A glutamate flanked by hydrophobic residues on one strand marks this site on YqfC, a sporulation protein from Natroniella. The starting antibody Fv met its charge with a lysine and packed against it from two heavy-chain loops. All structures and outcomes here are model predictions, and experiments might show different effects on binding.

Target, possibly a single domain of the protein: MGRKEEVKAKITEMFNLPQDVVLNLPRLVLIGNLDLLIENHRGIIYYSPELIKVRIYHGLILIEGSELLIEELDKDTIVINGVLNDFSFKLD

Starting Fv: VH: EVQLLESGGGLVQPGGSLRLSCAASGFTFSSYVMSWVRQAPGKGLEWVSAIYPVGGPTYYADSVKGRFTISRDNSKNTLYLQMNSLRAEDTAVYYCAKKGFLLSGLEFWGQGTLVTVSS VL: DIQMTQSPSSLSASVGDRVTITCRASQSVINYLNWYQQKPGKAPKLLIYAASSLQSGVPSRFSGSGSGTDFTLTISSLQPEDFATYYCQQTLSRRYTFGQGTKVEIK

Predicted starting complex, target first:
């Protein structure tokens, strides 16, 4: 069992959550205020250099900043580069 | 296996135009930043241009801005560089390169295509 | 643009030597610094990214260090296949810039 799966399994047990909810949780990795990696996203619904909205399983992530660019976008991964000022979650 | 194959280089007179192509395979082309880097004979590397996968942002070195246009056709997995108003100092081998993950640099390169600008 | 200056411009060394090449940025690039190797007639090959992270498939005799403005590429024991030109590159700015290169030659 890899480290990702081990952490997911522990979270599922601790919170008594359905496995499909835990496996669909987004993972965010921030490197300073310059790079943001998002895993397990459900797509980008809005993009501008000042605001990016990312769909997740139970809502949206709003990323605010300046000079924001998307460096990578594939099925599971988004990489955002720029000056990152604020994050917020808008849950359903 | 990632492969990048440049084409379209050749001999052109000053003031002329060329369009370079870079055929990509072995990865999801539409997902990544792509760049052109050039190297004049006997000289070092010079970054020329990049294009981002979302929203269409492009960036250029000052030496080529206004004369060169980077573009991509994701349906053909092909990167382009339209070079107009060519000058002798544009003579170089032109490389297509794929940016790597996150903080990584240009992790895959083609073999290059030679552009010669002379009378 | 951020200027990248390498030192030395060239050096001569023998197989087995420890080689160091330095790269200085005109302003801080944090750790957004890459090193490339290029052999004559070939495309460059990424060796080191994020100042010190070794690219997959690159021998462990290569290492990178530094942050901010001053960076070093070290080859701990030079091998025959390491005679090449080495370039640093910053990627903090979206207008990437390379150093002028350091040629490593057989003594």
């Amino acid at each position: 069992m890899g480290r990702k799966e081990e952490v997911k399994a522990k979270i599922t047990e601790m919170f008594n959550l359905p496995q499909d909810v835990v496996l669909n949780l987004p993972r965010l990795v921030l490197i300073g205020n310059l790079d943001l990696l998002i895993e397990n996203h459900r797509g980008i619904i809005y993009y501008s250099p000042e605001l990016i909205k990312v769909r997740i399983y139970h809502g949206l992530i709003l990323i605010e900043g300046s000079e924001l660019l998307i460096e990578e976008l594939d099925k599971d991964t988004i990489v955002i580069n720029g000056v990152l000022n604020d994050f917020s979650f808008k849950l359903d | 296996e990632v492969q990048l194959l440049e084409s379209g280089g050749g001999l052109v007179q000053p003031g002329g135009s060329l369009r370079l192509s870079c055929a990509a395979s072995g990865f999801t082309f539409s997902s990544y930043v792509m760049s052109w880097v050039r190297q004049a004979p006997g000289k070092g590397l010079e970054w020329v241009s990049a294009i981002y996968p979302v929203g269409g942002p492009t960036y250029y070195a000052d030496s080529v801005k206004g004369r060169f246009t980077i573009s991509r056709d994701n349906s053909k997995n092909t990167l382009y560089l339209q070079m107009n108003s060519l000058r002798a100092e544009d003579t170089a081998v032109y490389y297509c390169a794929k940016k790597g993950f996150l903080l990584s640099g240009l992790e895959f390169w083609g073999q290059g295509t030679l552009v010669t600008v002379s009378s | 643009d951020i200027q990248m200056t390498q030192s030395p411009s060239s050096l001569s060394a023998s197989v087995g030597d420890r080689v160091t090449i330095t790269c200085r940025a005109s302003q801080s690039v944090i750790n957004y610094l890459n090193w490339y190797q290029q052999k004559p007639g070939k495309a460059p090959k990424l060796l080191i990214y994020a100042a010190s992270s070794l690219q997959s498939g690159v021998p462990s005799r290569f290492s990178g260090s530094g942050s901010g403005t001053d960076f070093t590429l070290t080859i701990s024991s030079l091998q025959p296949e390491d005679f090449a030109t080495y370039y640093c590159q910053q990627t903090l700015s979206r207008r990437y810039t390379f150093g002028q290169g350091t040629k490593v030659e057989i003594k």

Numbering runs sequentially along each chain. Residues marked VH or VL are the antibody's, and the rest are the target's. That glutamate is Glu71, and its partner was VH Lys99. Each candidate was made from, and compared with, the working design, meaning the best so far.

## Candidate 1: VL positions 32 and 94

VL Tyr32 was changed to Phe and VL Arg94 to Leu. The tyrosine had packed against Leu34 and Asp35 and hydrogen-bonded to Asp35. The arginine had rested on Leu69 and hydrogen-bonded to the Glu67 backbone and to both backbone and side chain of Asn81. The candidate ranked far lower, with no reliable binding pose. Both substitutions removed hydrogen-bonding groups, a plausible cause, though their shares cannot be separated.

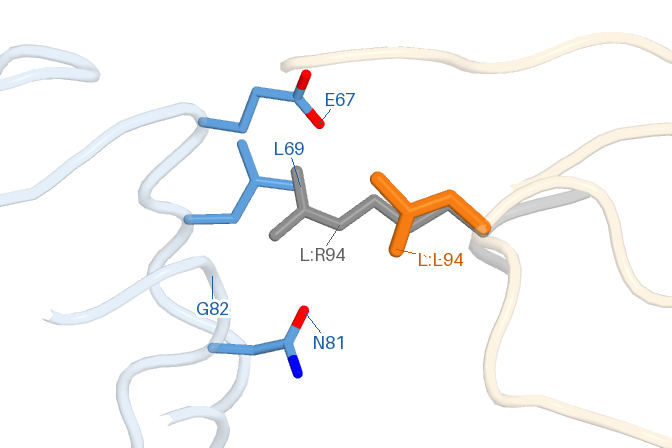
VL Arg94 to Leu, overlaid on the earlier pose near Glu67, Leu69 and Asn81, with the old side chain gray, the new one orange and target residues blue. Only one of the repeated predictions is pictured each time, with dashes for its possible hydrogen bonds; the description keeps to bonds found in a majority of the models.

## Candidate 2: VH position 32

VH Tyr32, which lay against Glu72 from CDR-H1, became Arg. This was inferior by the score. The arginine formed salt bridges with Glu72 and Asp74, and VH Ser31 gained contacts, but VH Pro53 lost Ile70. Exposed charge pairs may have been too little compensation for a ring and nearby packing.

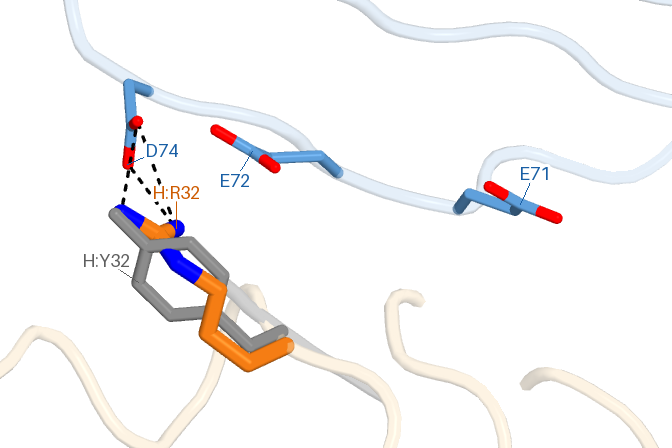
VH Tyr32 to Arg, with Glu71, Glu72 and Asp74.

## Candidate 3: VH position 101

In CDR-H3, VH Phe101 had packed on Leu37 and Val79. Changing it to Thr brought a predicted gain, and the candidate became the working design. The threonine hydrogen-bonded to Glu72, while neighboring VH Leu102 left Val79 for Asp35 and Leu37. A small polar residue probably suited the glutamate and gave its neighbor room.

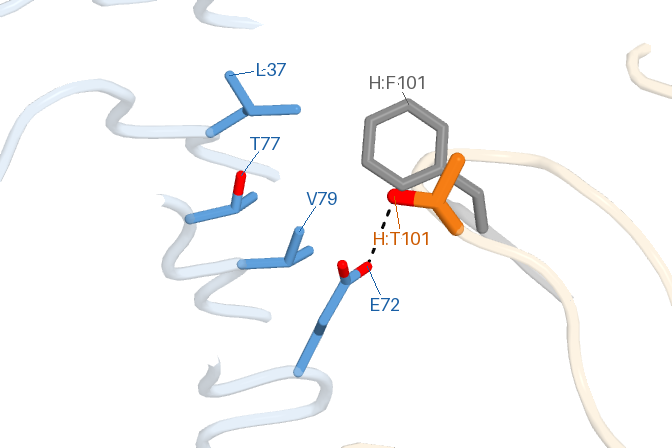
VH Phe101 to Thr, with Leu37, Glu72 and Val79.

## Candidate 4: VL position 94

VL Arg94, the CDR-L3 contact with Glu67, Leu69 and Asn81, was changed to Tyr. The candidate ranked lower. Tyrosine held no lasting contact with the target, presumably because a rigid ring with a hydroxyl could not match arginine's reach and spread of hydrogen-bond donors.

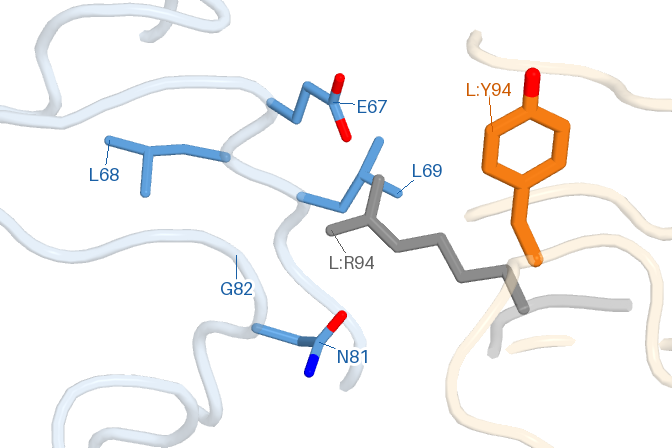
VL Arg94 to Tyr, with Glu67, Leu69 and Asn81.

## Candidate 5: VH position 103

The substitution was VH Leu103 to Phe, at a CDR-H3 contact with Ile31. A predicted loss followed. The ring still touched Ile31, but VH Leu102 moved from Asp35 back to Val79, suggesting that the extra bulk disturbed the loop without finding a new partner.

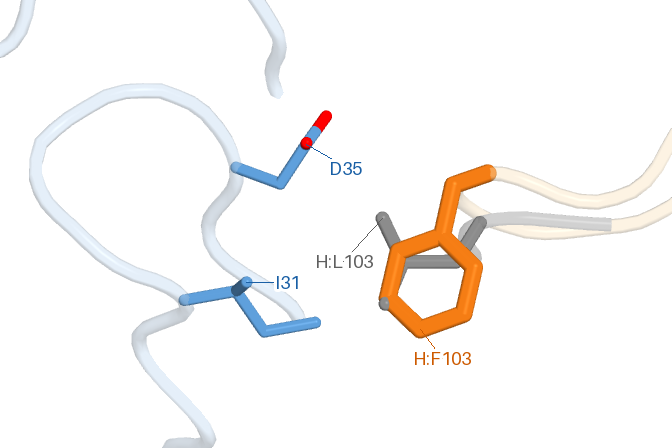
VH Leu103 to Phe, with Ile31 and Asp35.

## Candidate 6: VH position 53 and VL position 30

This candidate combined VH Pro53 to Glu with VL Ile30 to Phe. The proline had packed on Ile70 and Glu71, whereas the isoleucine only grazed Leu34. By the score it was far inferior, and no dependable pose emerged. Placing an acid beside Glu71 while removing a proline's rigidity from CDR-H2 is a likely cause, but neither substitution was tested alone.

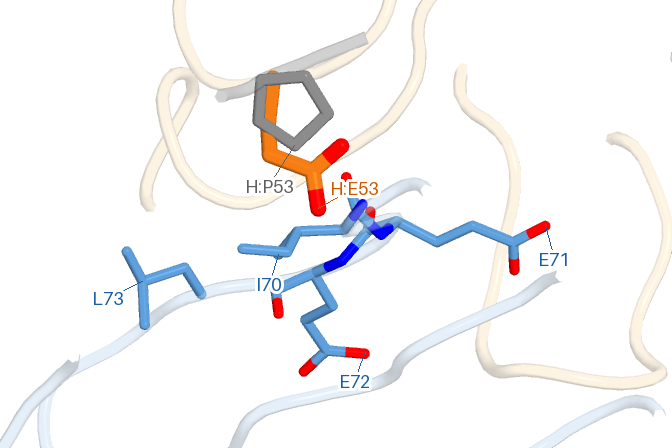
VH Pro53 to Glu, overlaid on the earlier pose near Ile70, Glu71 and Glu72.

## Candidate 7: VL position 32

VL Tyr32, the CDR-L1 contact with Leu34 and Asp35, was changed to Met. The predicted loss was large, and the complex could not be placed with confidence. Methionine cannot replace the hydroxyl's hydrogen bond, which suggests that Asp35 needs a polar partner here.

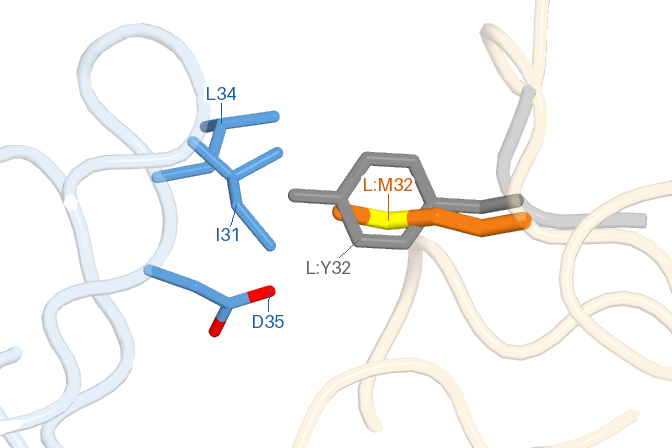
VL Tyr32 to Met, with Ile31, Leu34 and Asp35.

## Candidate 8: VH position 101

VH Thr101, hydrogen-bonded to Glu72, became Lys. The result ranked lower. Lysine made a salt bridge with Glu72, but VL Tyr32 stopped packing on Asp35. Since threonine had also outranked phenylalanine, compactness may matter more here than charge.

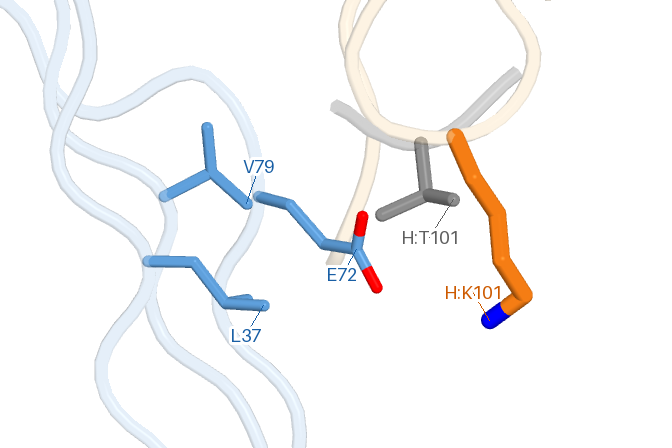
VH Thr101 to Lys, with Leu37, Glu72 and Val79.

## Candidate 9: VH position 31

VH Ser31 was changed to Lys. The serine had touched Asp74 and hydrogen-bonded to the Leu73 backbone through both its own backbone and its hydroxyl. This candidate ranked far lower. Lysine packed on Glu72 and formed a salt bridge with Asp74, but the bonds to Leu73 disappeared, and VH Leu102 traded Asp35 for Val79. The short serine probably allowed a close approach to the strand that a charge pair could not replace.

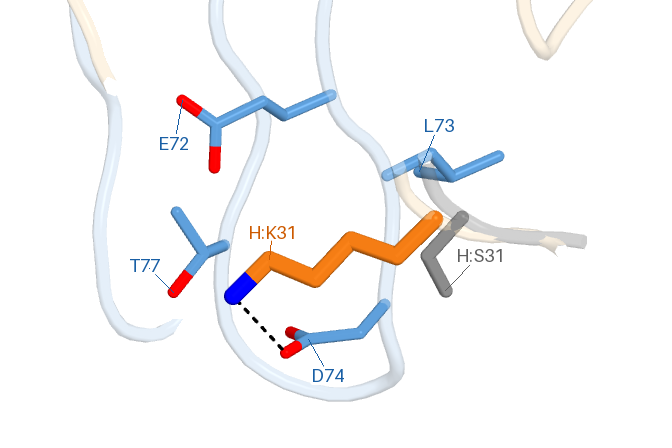
VH Ser31 to Lys, with Glu72, Leu73 and Asp74.

## Candidate 10: VH position 102

VH Leu102, then packing on Ile31, Asp35 and Leu37, became Phe. The candidate was superior by the score and took over as the working design. The ring kept those contacts and added Val29, Leu36 and Val79, while VH Leu103 reached Asp35. A broad aromatic side chain apparently covered this mostly hydrophobic strand surface more fully.

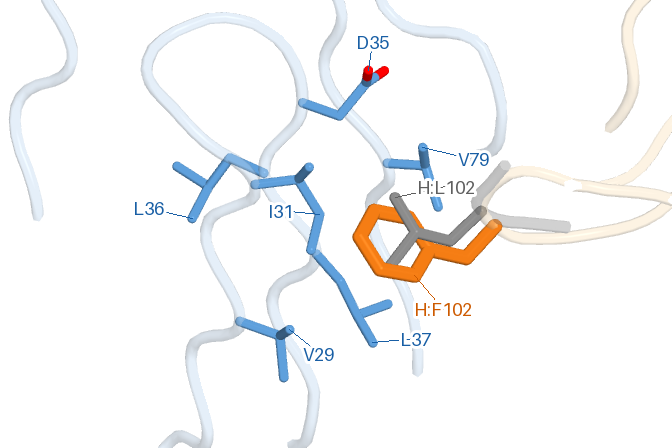
VH Leu102 to Phe, with Val29, Ile31, Asp35, Leu36, Leu37 and Val79.

## Candidate 11: VH position 57 and VL position 32

VH Pro57 to Asn was paired with VL Tyr32 to Arg. The proline had rested on Leu69, and the tyrosine had packed on Leu34 and Asp35, hydrogen-bonding to the latter. The pair ranked higher, and both were carried forward. Asparagine kept Leu69 and added a hydrogen bond to Tyr47. Arginine formed a salt bridge with Asp35, although the tyrosine's packing was lost and VH Leu103 left Ile31. Either new polar contact could account for the gain. Unlike methionine, arginine preserved a partner for Asp35.

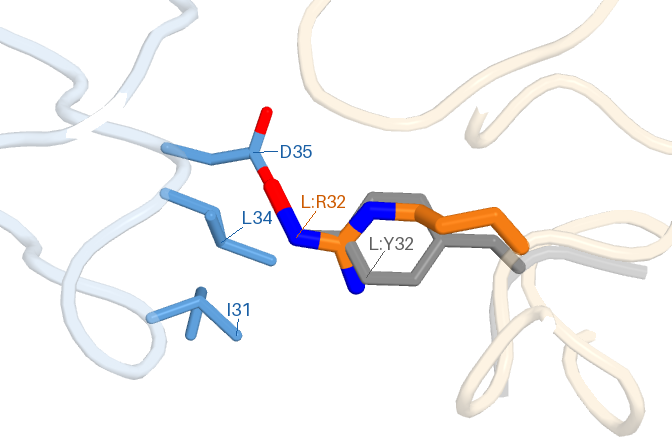
VL Tyr32 to Arg, with Ile31, Leu34 and Asp35.

## Candidate 12: VH position 106

VH Leu106, a CDR-H3 residue without stable target contact, was changed to Phe. The outcome was a predicted loss. The ring also stayed off the target, but VH Phe102 lost Leu36, so added bulk may have shifted the loop indirectly.

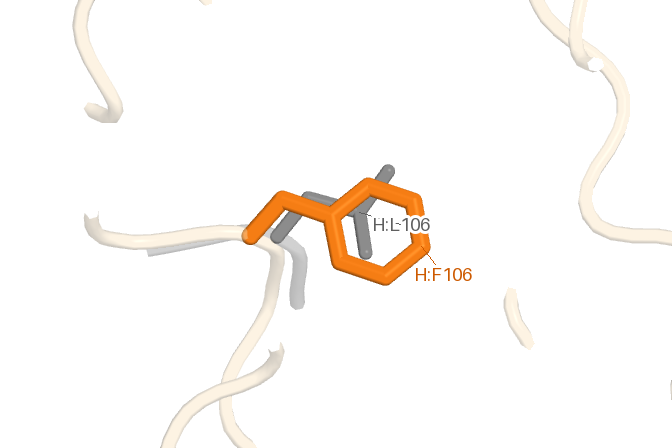
VH Leu106 to Phe, with no target residue close enough to draw.

## Candidate 13: VH position 32

VH Tyr32, still against Glu72, became His. The ranking was about level, and the tyrosine stayed. Histidine packed on Glu72 too. Together with the arginine result, this suggests that a flat ring suits the position better than a long cation.

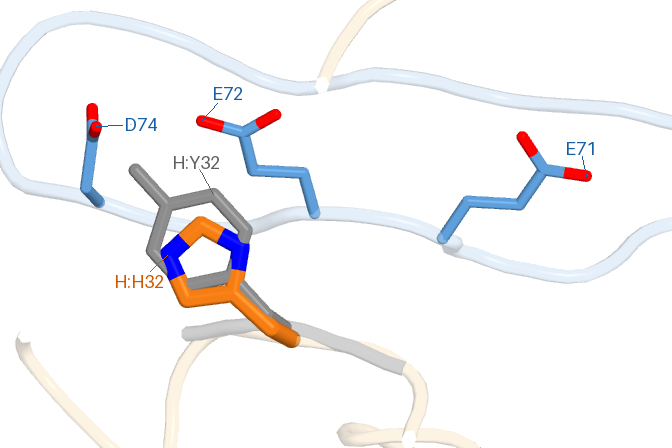
VH Tyr32 to His, with Glu71, Glu72 and Asp74.

## Candidate 14: VL position 92

VL Leu92, which only brushed Leu34, was shortened to Val. The score hardly moved, and the substitution was not kept. Valine made no persistent contact, so the original touch probably contributed little.

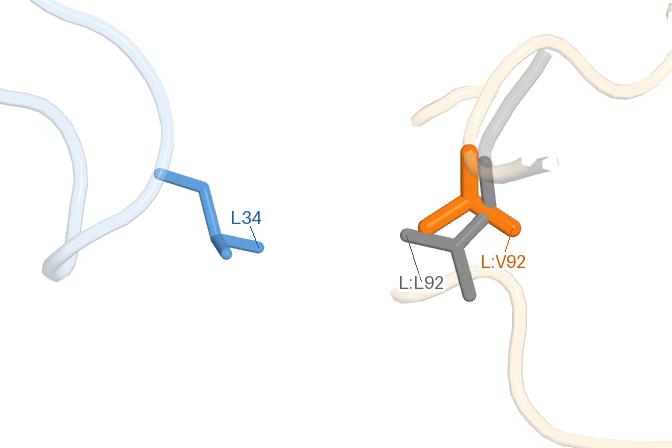
VL Leu92 to Val, with Leu34.

## Candidate 15: VH position 29

VH Phe29 to Val altered a CDR-H1 residue with no regular target contact. With no clear predicted gain or loss, the working design stood. VH Tyr32 gained a hydrogen bond to Asp74 while VH Val54 lost Leu73, changes that may have offset each other.

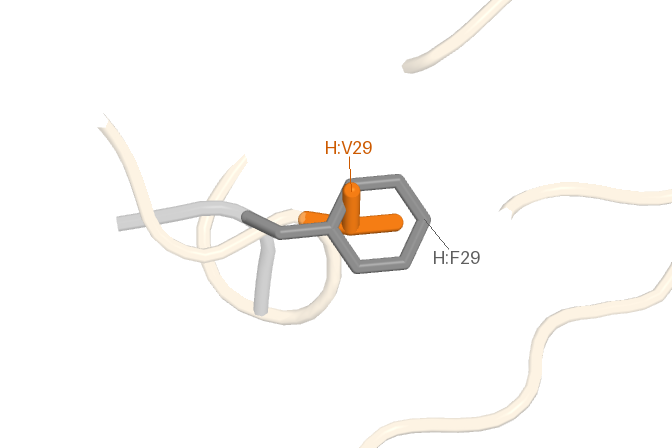
VH Phe29 to Val, with no target residue close enough to draw.

## Candidate 16: VL position 30

VL Ile30, in marginal contact with Leu34, became Asn. It ranked about the same and was not adopted. Asparagine grazed Leu34 just as lightly, consistent with a tolerant position at the rim.

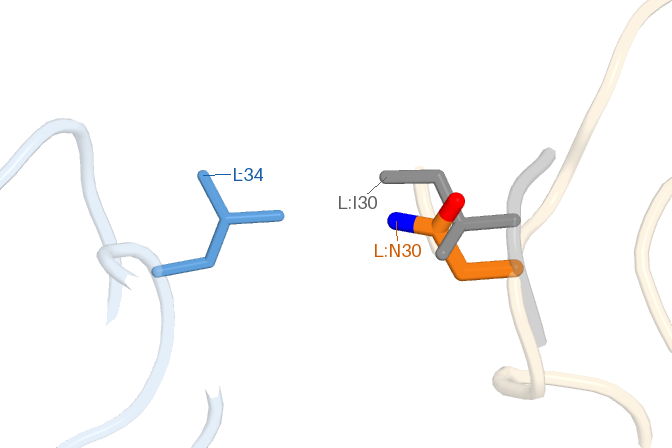
VL Ile30 to Asn, with Leu34.

## The resulting design

The best design overall was candidate 11, carrying VH Pro57 to Asn, VH Phe101 to Thr, VH Leu102 to Phe and VL Tyr32 to Arg. It ranked far higher than the start, with a confidently predicted interface.

Final Fv: VH: EVQLLESGGGLVQPGGSLRLSCAASGFTFSSYVMSWVRQAPGKGLEWVSAIYPVGGNTYYADSVKGRFTISRDNSKNTLYLQMNSLRAEDTAVYYCAKKGTFLSGLEFWGQGTLVTVSS VL: DIQMTQSPSSLSASVGDRVTITCRASQSVINRLNWYQQKPGKAPKLLIYAASSLQSGVPSRFSGSGSGTDFTLTISSLQPEDFATYYCQQTLSRRYTFGQGTKVEIK

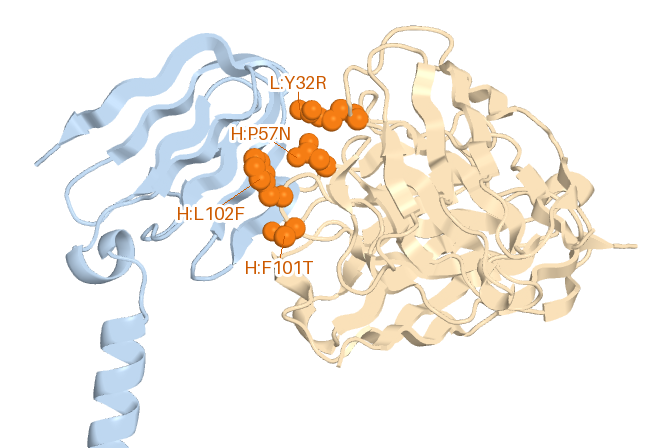
The final complex, with the target pale blue, the antibody pale orange and side chains that differ from the start as orange spheres.

## What the target favors

Along the Leu69 to Asp74 strand, the predictions favor close fit: serine at VH 31 for the Leu73 backbone, a ring at VH 32 and a small polar residue at VH 101 for Glu72. VH Pro53 remained against Ile70 and Glu71. VH Val33, Tyr52, Val54, Tyr59 and Lys99 also lined this strand, but were never varied.

On the hydrophobic surface around Ile31, Leu37 and Val79, they favor phenylalanine at VH 102, with leucine retained at VH 103 and 106. They also favor a hydrogen-bond donor or cation at VL 32 for Asp35, and arginine at VL 94 for Glu67 and Asn81. VH Asn57 supplied a bond to Tyr47, though its benefit was never isolated.

The predictions argue against removing those polar light-chain contacts, crowding CDR-H3 with more rings and, less certainly, putting an acid beside Glu71. The site's acidity is no general invitation to add positive charge: long cations at VH 31, 32 and 101 all formed salt bridges, and all ranked lower.